# Designing a minibinder for a bacterial GIY-YIG domain

The site on this bacterial GIY-YIG domain-containing protein poses a problem of mixed chemistry. Leucine and tyrosine side chains lie among lysines, arginines and glutamates, so a binder must cover greasy surface without stranding the charges beside it. All structures and binding outcomes here come from prediction, and none has been measured.

Target sequence: MEYYVYIIYNEVHDKYYIGQTYSLEKRITEHNLGLSKYTSKYIGGWKMIYSEKFQTREDAMKRERFLKKQKSKNFYRKLANQFMGN

Starting minibinder: SAYLSLRERLRIARRVLREMRRIARAGDTSDAASAYAYRSFAELARMERHHPLSGEEVALIAESGGLMRLVLLRAFKARGRKPGDDYGYDRSSQ

Predicted structure:
Amino acid sequence: MEYYVYIIYNEVHDKYYIGQTYSLEKRITEHNLGLSKYTSKYIGGWKMIYSEKFQTREDAMKRERFLKKQKSKNFYRKLANQFMGN
Amino acid sequence: SAYLSLRERLRIARRVLREMRRIARAGDTSDAASAYAYRSFAELARMERHHPLSGEEVALIAESGGLMRLVLLRAFKARGRKPGDDYGYDRSSQ
Repeated sequence: MEYYVYIIYNEVHDKYYIGQTYSLEKRITEHNLGLSKYTSKYIGGWKMIYSEKFQTREDAMKRERFLKKQKSKNFYRKLANQFMGN
Repeated sequence: SAYLSLRERLRIARRVLREMRRIARAGDTSDAASAYAYRSFAELARMERHHPLSGEEVALIAESGGLMRLVLLRAFKARGRKPGDDYGYDRSSQ
């Protein structure tokens, strides 16, 4: 089974969210439909700006924890720029 | 193709709304109904990214989005699940 760690960004509210999923397409849809507790405050406008695939849940959890620990918009912005080729 | 005429876009938006209304009225909580909601949302989102949309298109897409939310919430409830449960752990963001 594949495990994704991702970062989504809402440009209107300048908010980042970090999560884990096995389906990026389903999860971005759920965020944008206001189905997730923590992102439902900011209805719509969520964009996937970074994703990274892992073969194990343990590795995905370590990466997610690391990204959440950064607590830095500048860090997430730089990471996303490299990912998107900007 | 990324380019679609206004007529083609309206046809897609109207078809999605018609299907979402049918699913919602039937109370359909099947995997197929959920899959349609996910795929159709992605289709409308791609359409939105590639075109400046008319007011009619925006209205149709907004109503479809409300029904997609309703249909997916019902499907999760029918299975005793919450969005994100199948993906494991879901933590708050900063």

At the outset, Tyr38 and Phe41 on binder helix 2 cover the target's helical stretch from Lys26 to Leu33. Binder helix 3 meets target Leu33, Gly34 and Leu35 through Met68, Arg69, Leu72 and Leu73. In the binder's C-terminal tail, Pro83 rests on target Leu35, and Tyr87 lies against target Thr21, Tyr22, Arg27 and Glu30.

Mutations always refer to the binder, and each round is compared with the parent, the best design up to that point.

## The tail and the helical contacts

Round 1 makes p.Asp86Glu, which is predicted to leave the stability of the complex about the same. The longer side chain settles against target Tyr22, which aspartate only grazes, but binder Tyr87 loses its hydrogen bond to target Glu30. The two effects may cancel, and the parent stays.

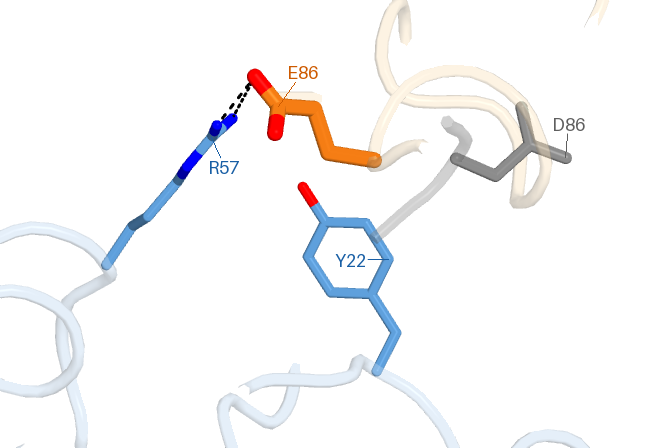
The p.Asp86Glu mutation beside target Tyr22 and Arg57, with the old side chain gray, the new one orange and target residues blue. The close-ups each come from a single predicted structure, whose polar contacts are dashed; the text follows the consensus of the predictions, so the two can differ.

Round 2 pairs p.Tyr38Leu with p.Arg69Leu and is predicted to destabilize the complex severely, leaving no reliable binding mode. In the parent, binder Tyr38 lies on target Lys26, Thr29 and Glu30 and hydrogen-bonds to that glutamate. Binder Arg69 hydrogen-bonds to the backbone of target Leu33 and Gly34. Leucine side chains can make none of these bonds, so either mutation could be responsible.

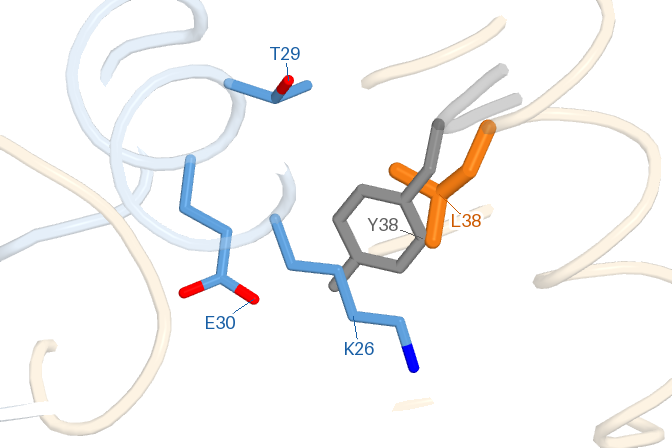
The p.Tyr38Leu mutation, overlaid on the parent's pose, with target Lys26, Thr29 and Glu30.

In round 3, p.Pro83Asp is predicted to stabilize the complex, and it enters the parent. Proline sits on target Leu35, whereas aspartate only brushes Leu35 and Lys37. The binder repositions, bringing its Phe76 onto target Glu30 and Leu35, though its Arg81 also approaches the like-charged target Arg27. The benefit probably comes from this rearrangement more than from the aspartate's own contacts.

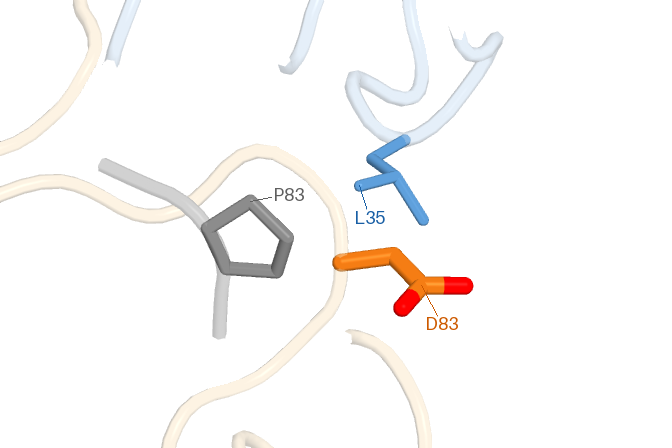
The p.Pro83Asp mutation near target Leu35, with the old binder overlaid on the new pose.

Round 4 combines p.Ser92Gln and p.Ser93Gly, and a large destabilization is predicted, with no dependable pose. Binder Ser92 only skims target Tyr17 and Tyr38, and Ser93 has no lasting contact. These sparse contacts do not explain the loss, and the pair is dropped.

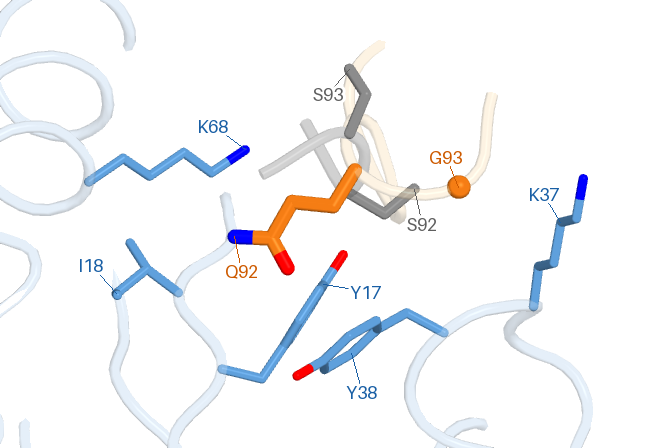
The p.Ser92Gln and p.Ser93Gly mutations near target Tyr17, Lys37 and Tyr38.

On its own, p.Ser93Asp in round 5 is also predicted to destabilize the complex sharply. The model cannot place the binder convincingly, although the serine has no steady contact to lose. A negative charge here might disturb how the tail lies, but the contacts offer no evidence. Serine stays.

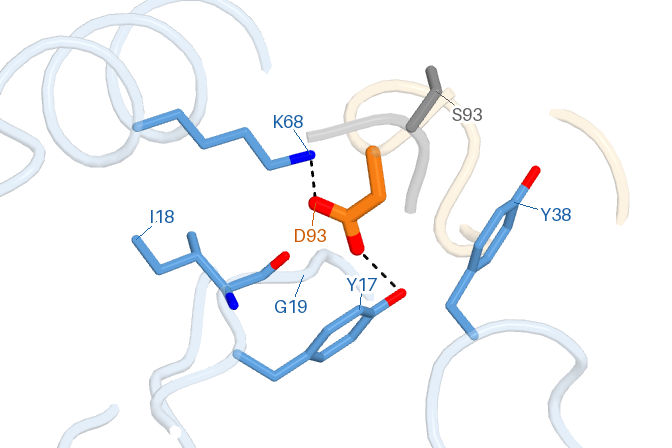
The p.Ser93Asp mutation near target Tyr17, Tyr38 and Lys68.

Round 6 brings p.Asp86Phe and p.Tyr87Leu, which together are predicted to destabilize the complex. In the current parent, binder Asp86 hydrogen-bonds to target Thr21 and forms a salt bridge with Arg27, despite lying close to Glu30. Binder Tyr87 now leans on target Tyr22. The variant shifts, and both new side chains make only glancing contact. Hydrophobic replacements seem a poor fit for this polar patch, and neither is kept.

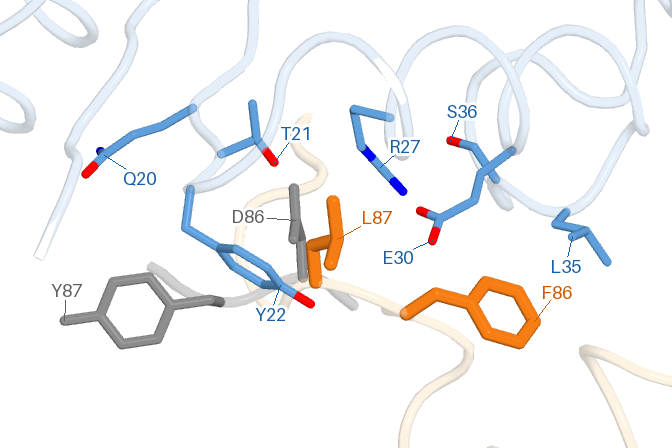
The p.Asp86Phe and p.Tyr87Leu mutations with target Thr21, Tyr22, Arg27 and Glu30.

## Around target Leu33 and Leu35

For round 7, p.Phe41Lys with p.Leu72Lys, the prediction is a far less stable complex without a credible pose. Binder Phe41 normally covers target Thr29, Asn32 and Leu33, while binder Leu72 meets target Leu35. Burying lysines against these leucines would strip water from charged groups, a likely cost at either position. The parent is unchanged.

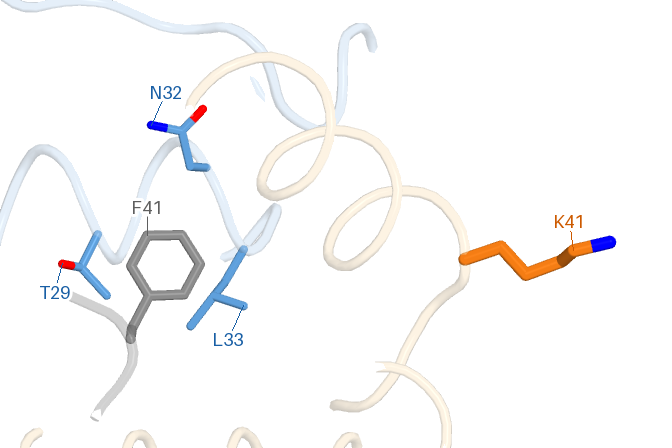
The p.Phe41Lys mutation, overlaid on the parent's pose, with target Thr29, Asn32 and Leu33.

Round 8 isolates one of those positions with p.Leu72Gly, which is predicted to destabilize the complex greatly. Again no trustworthy pose emerges. Glycine removes the side chain that meets target Leu35 and may also loosen helix 3. Both replacements tried here are consistent with a need for hydrophobic bulk, and leucine remains.

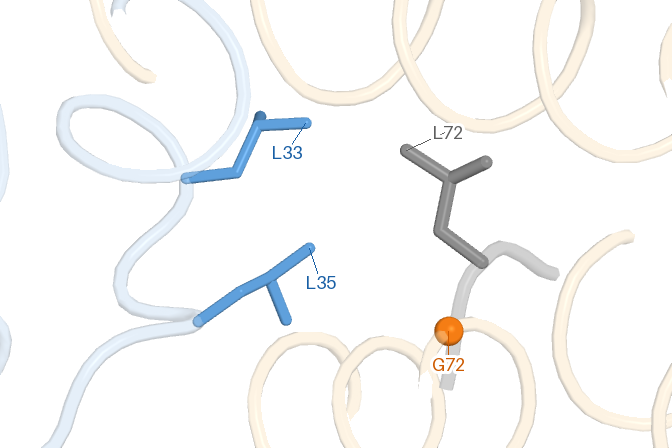
The p.Leu72Gly mutation facing target Leu33 and Leu35.

Together, p.Asp83Glu and p.Tyr87Glu in round 9 are predicted to destabilize the complex heavily, leaving its geometry uncertain. The first merely lengthens an acid that lightly touches target Leu35 and Lys37. The second replaces the ring on target Tyr22 with a charge. That is the larger chemical change and the likelier cause, but the round cannot separate them. Both are discarded.

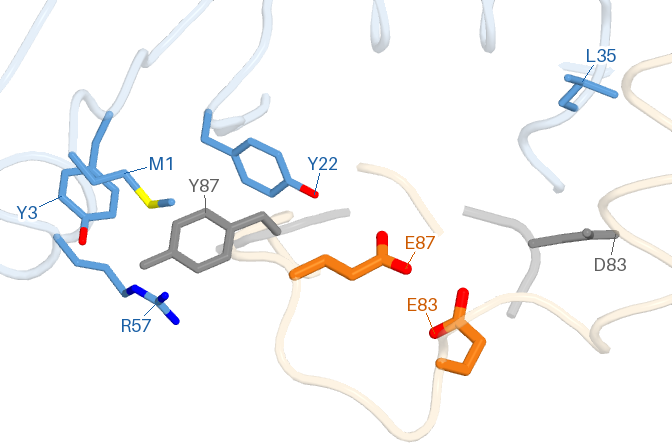
The p.Asp83Glu and p.Tyr87Glu mutations with target Tyr3, Tyr22, Leu35 and Arg57.

Round 10 joins p.Gly65Lys to p.Asp86Glu, and the pair is predicted to stabilize the complex, making a new parent. Binder Lys65 lies against target Leu33, which glycine hardly reaches, plausibly using the hydrocarbon part of its chain. As the pose shifts, binder Glu86 keeps the hydrogen bond to target Thr21 and stays near Glu30, but lacks the salt bridge to Arg27. The neutral result of round 1 hints that lysine supplies the gain, though that round had a different parent.

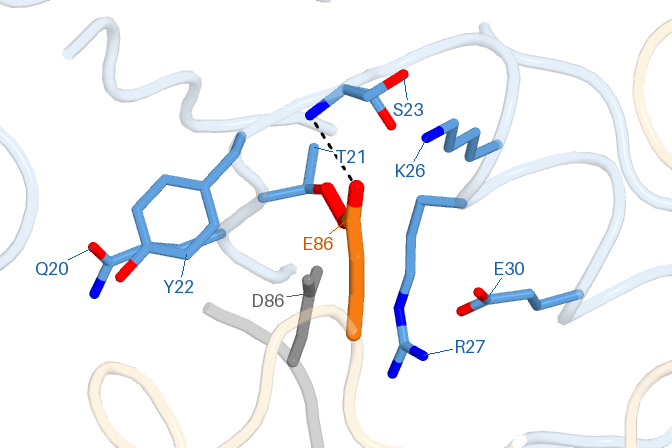
The p.Asp86Glu mutation among target Thr21, Tyr22, Arg27 and Glu30.

With p.Gly84Glu in round 11, the complex is predicted to be about as stable as before. The binder glycine's backbone hydrogen-bonds to target Arg27, whereas the glutamate finds no regular partner in a shifted pose. That bond appears dispensable, but nothing is gained and glycine stays.

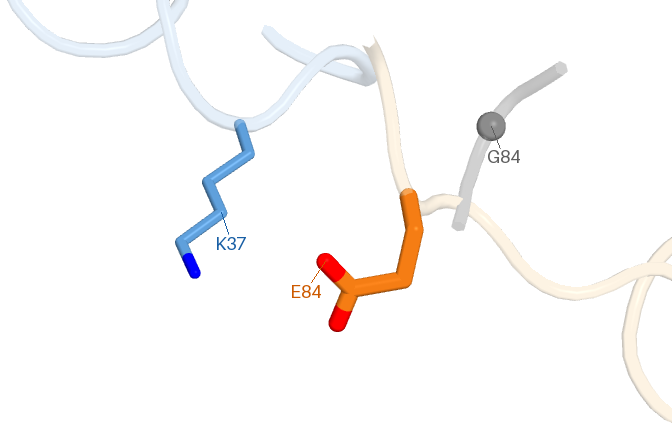
The p.Gly84Glu mutation near target Lys37, with the old binder overlaid on the new pose.

Round 12 introduces p.Gly66Ala and p.Leu73Ala, which are predicted to stabilize the complex and are both carried forward. Binder position 66 makes no steady contact before or after, and Ala73 retains little of the leucine's contact with target Leu35. Binder Arg69 gains packing on target Gly34 but loses its hydrogen bond to the Leu33 backbone, while binder Glu86 gains packing on target Thr21. Alanine may firm up the helix at 66 or let the surfaces settle at 73, and neither effect is isolated.

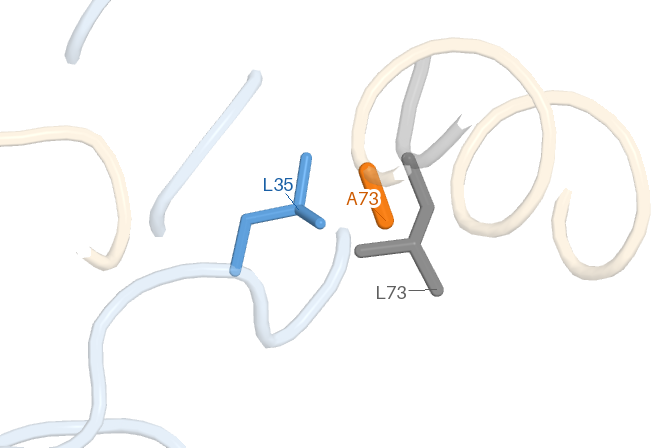
The p.Leu73Ala mutation beside target Leu35.

## Helix 2, the tail and the periphery

No appreciable change in stability is predicted for p.His50Tyr in round 13. Neither ring at this helix 2 position engages the target, which probably explains the indifference. The parent keeps histidine.

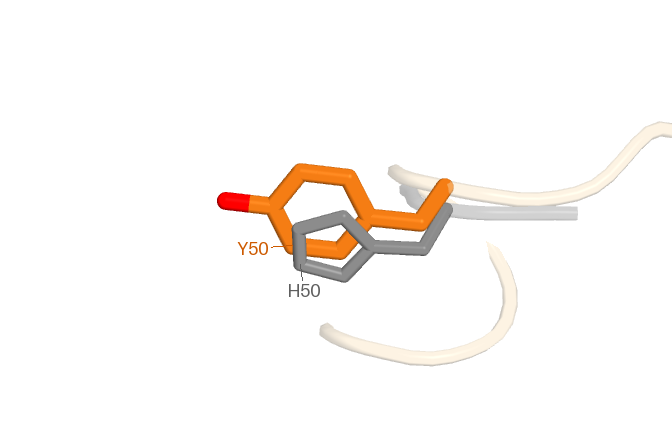
The p.His50Tyr mutation, with no target residue near enough to draw.

Round 14, p.Phe41Gln plus p.Tyr87Ile, is predicted to destabilize the complex drastically. Binder Gln41 still touches target Thr29 and Leu33 and adds a hydrogen bond to Thr29, but loses Asn32. In this parent, binder Tyr87 nestles among target Met1, Tyr3, Gln20, Thr21 and Arg57, hydrogen-bonding to the Glu2 backbone and, through its own backbone, to Arg57. Isoleucine holds none of these contacts. That loss looks the more serious, although both mutations may contribute, and the pair is rejected.

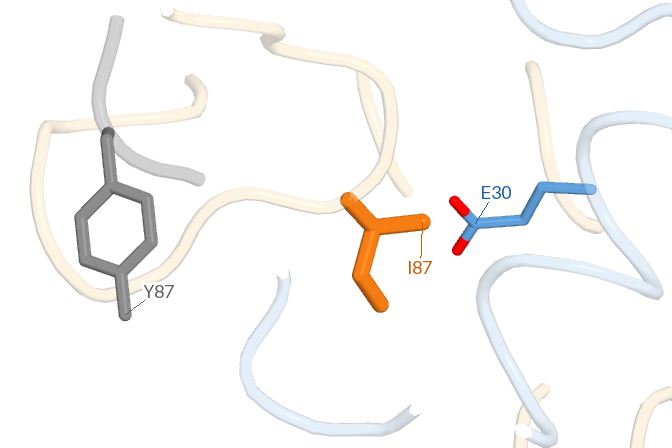
The p.Tyr87Ile mutation with target Glu30, the old binder overlaid on the new pose.

In round 15, p.Arg81Tyr and p.Arg91Lys are predicted to destabilize the complex and are not adopted. Binder Arg81 and Arg91 form salt bridges with target Glu30 and Glu64, respectively, despite the nearby positive charges of target Arg27 and Lys68. Neither replacement keeps a steady contact, even though lysine preserves the charge. The pose moves, taking binder Glu86 off target Thr21 and Tyr22 and binder Tyr87 off target Tyr3. The arginines may therefore help pin the tail down.

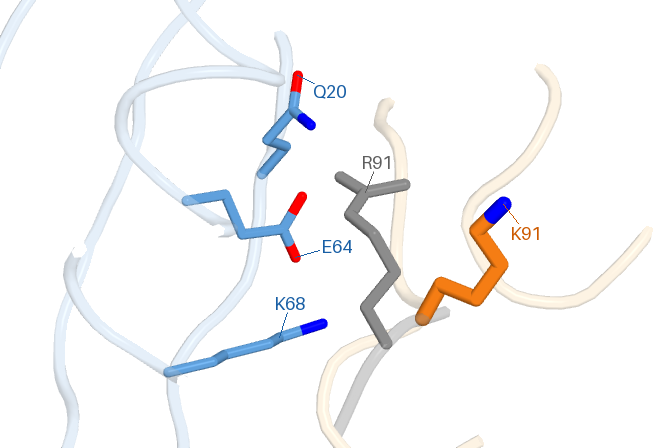
The p.Arg91Lys mutation near target Gln20, Glu64 and Lys68.

Round 16 adds p.Ala2Arg and p.Ala62Lys, with essentially no predicted effect on stability. Neither binder position has a lasting target contact in either form, so the new charges presumably face solvent. The alanines stay.

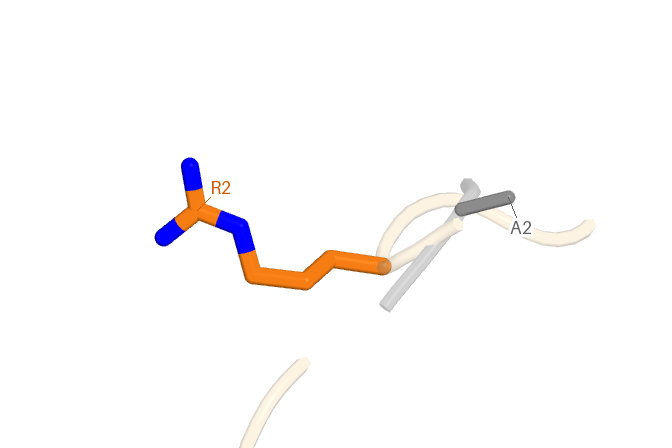
The p.Ala2Arg mutation, with no target residue within drawing range.

Predicted stability also holds level in round 17, with p.Ala35Asp and p.Ser93Ala. Binder Asp35 gains a salt bridge to target Lys26, while Ala93 loses the contact that serine now makes with target Tyr38. The changes may offset each other, or both may be minor. Alanine at 93 thus seems tolerable in this setting, but the parent is retained.

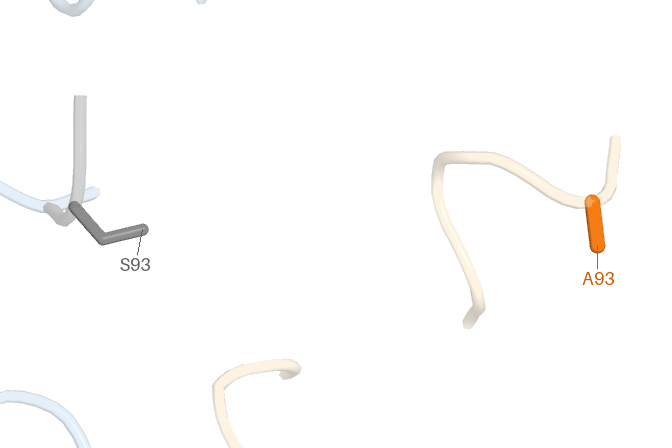
The p.Ser93Ala mutation, with the old binder overlaid on the new pose and no target residue close enough to show.

Round 18 makes p.Tyr38Lys and p.Gln94Lys, and the complex is predicted to be strongly destabilized, with no well-defined pose. Binder Gln94 has no steady contact, so suspicion falls on binder Tyr38. Lysine could in principle pair with target Glu30, but it lacks the ring that spans Lys26, Thr29 and Glu30, and it brings a like charge toward Lys26. Neither mutation is kept.

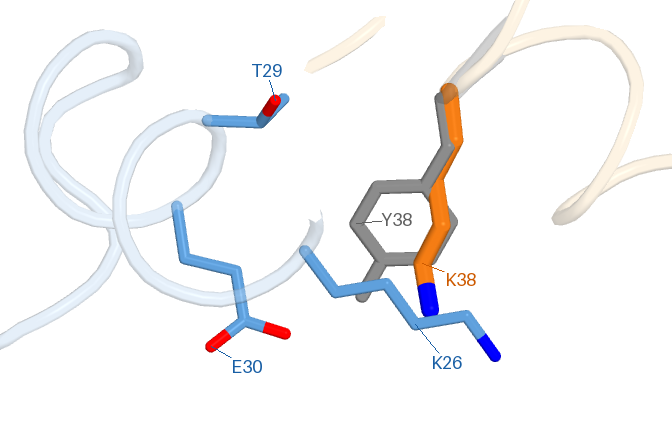
The p.Tyr38Lys mutation, overlaid on the parent's pose, with target Lys26, Thr29 and Glu30.

## The assembled interface

The best design is the parent from round 12, carrying p.Gly65Lys, p.Gly66Ala, p.Leu73Ala, p.Pro83Asp and p.Asp86Glu. Its complex is predicted to be far more stable than the starting one, with a confidently modelled interface.

Final minibinder: SAYLSLRERLRIARRVLREMRRIARAGDTSDAASAYAYRSFAELARMERHHPLSGEEVALIAESKALMRLVLARAFKARGRKDGDEYGYDRSSQ

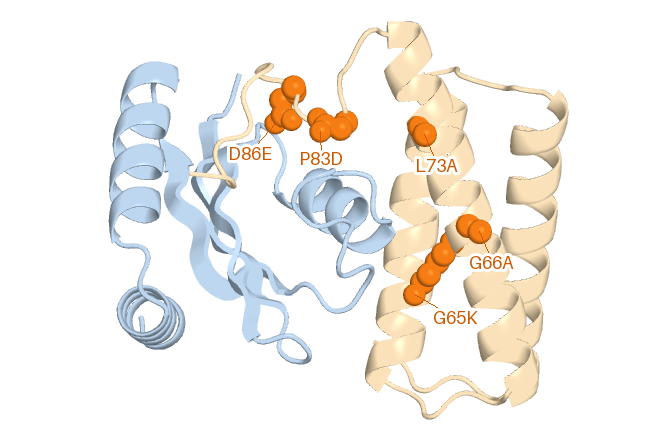
The whole final complex, with the target pale blue, the binder pale orange and side chains that differ from the start as orange spheres.

The predictions favor hydrophobic cover for target Leu33 and Leu35, supplied by binder Phe41, Met68, Leu72 and Phe76, with Lys65 and Arg69 adding long side chains and the arginine bonding to the target backbone. Leu72 has direct support from a single mutation, whereas position 73 can be small.

They also favor tyrosines at binder positions 38 and 87, where one residue offers both a broad ring and hydrogen bonding. The first spans target Lys26, Thr29 and Glu30, and the second sits among target Met1, Tyr3, Gln20, Thr21 and Arg57. Every variant replacing either is predicted to lose stability, though each carries a second mutation. Elsewhere in the tail, the preferred pattern is aspartate at 83, an acid at 86, and arginines at 81 and 91 facing target Glu30 and Glu64.

The models argue against swapping the aromatic anchors for aliphatic or charged residues, removing the side chain at 72, or placing aspartate at 93. Mutations away from the contact surface bring no predicted gain when tried without an interface change.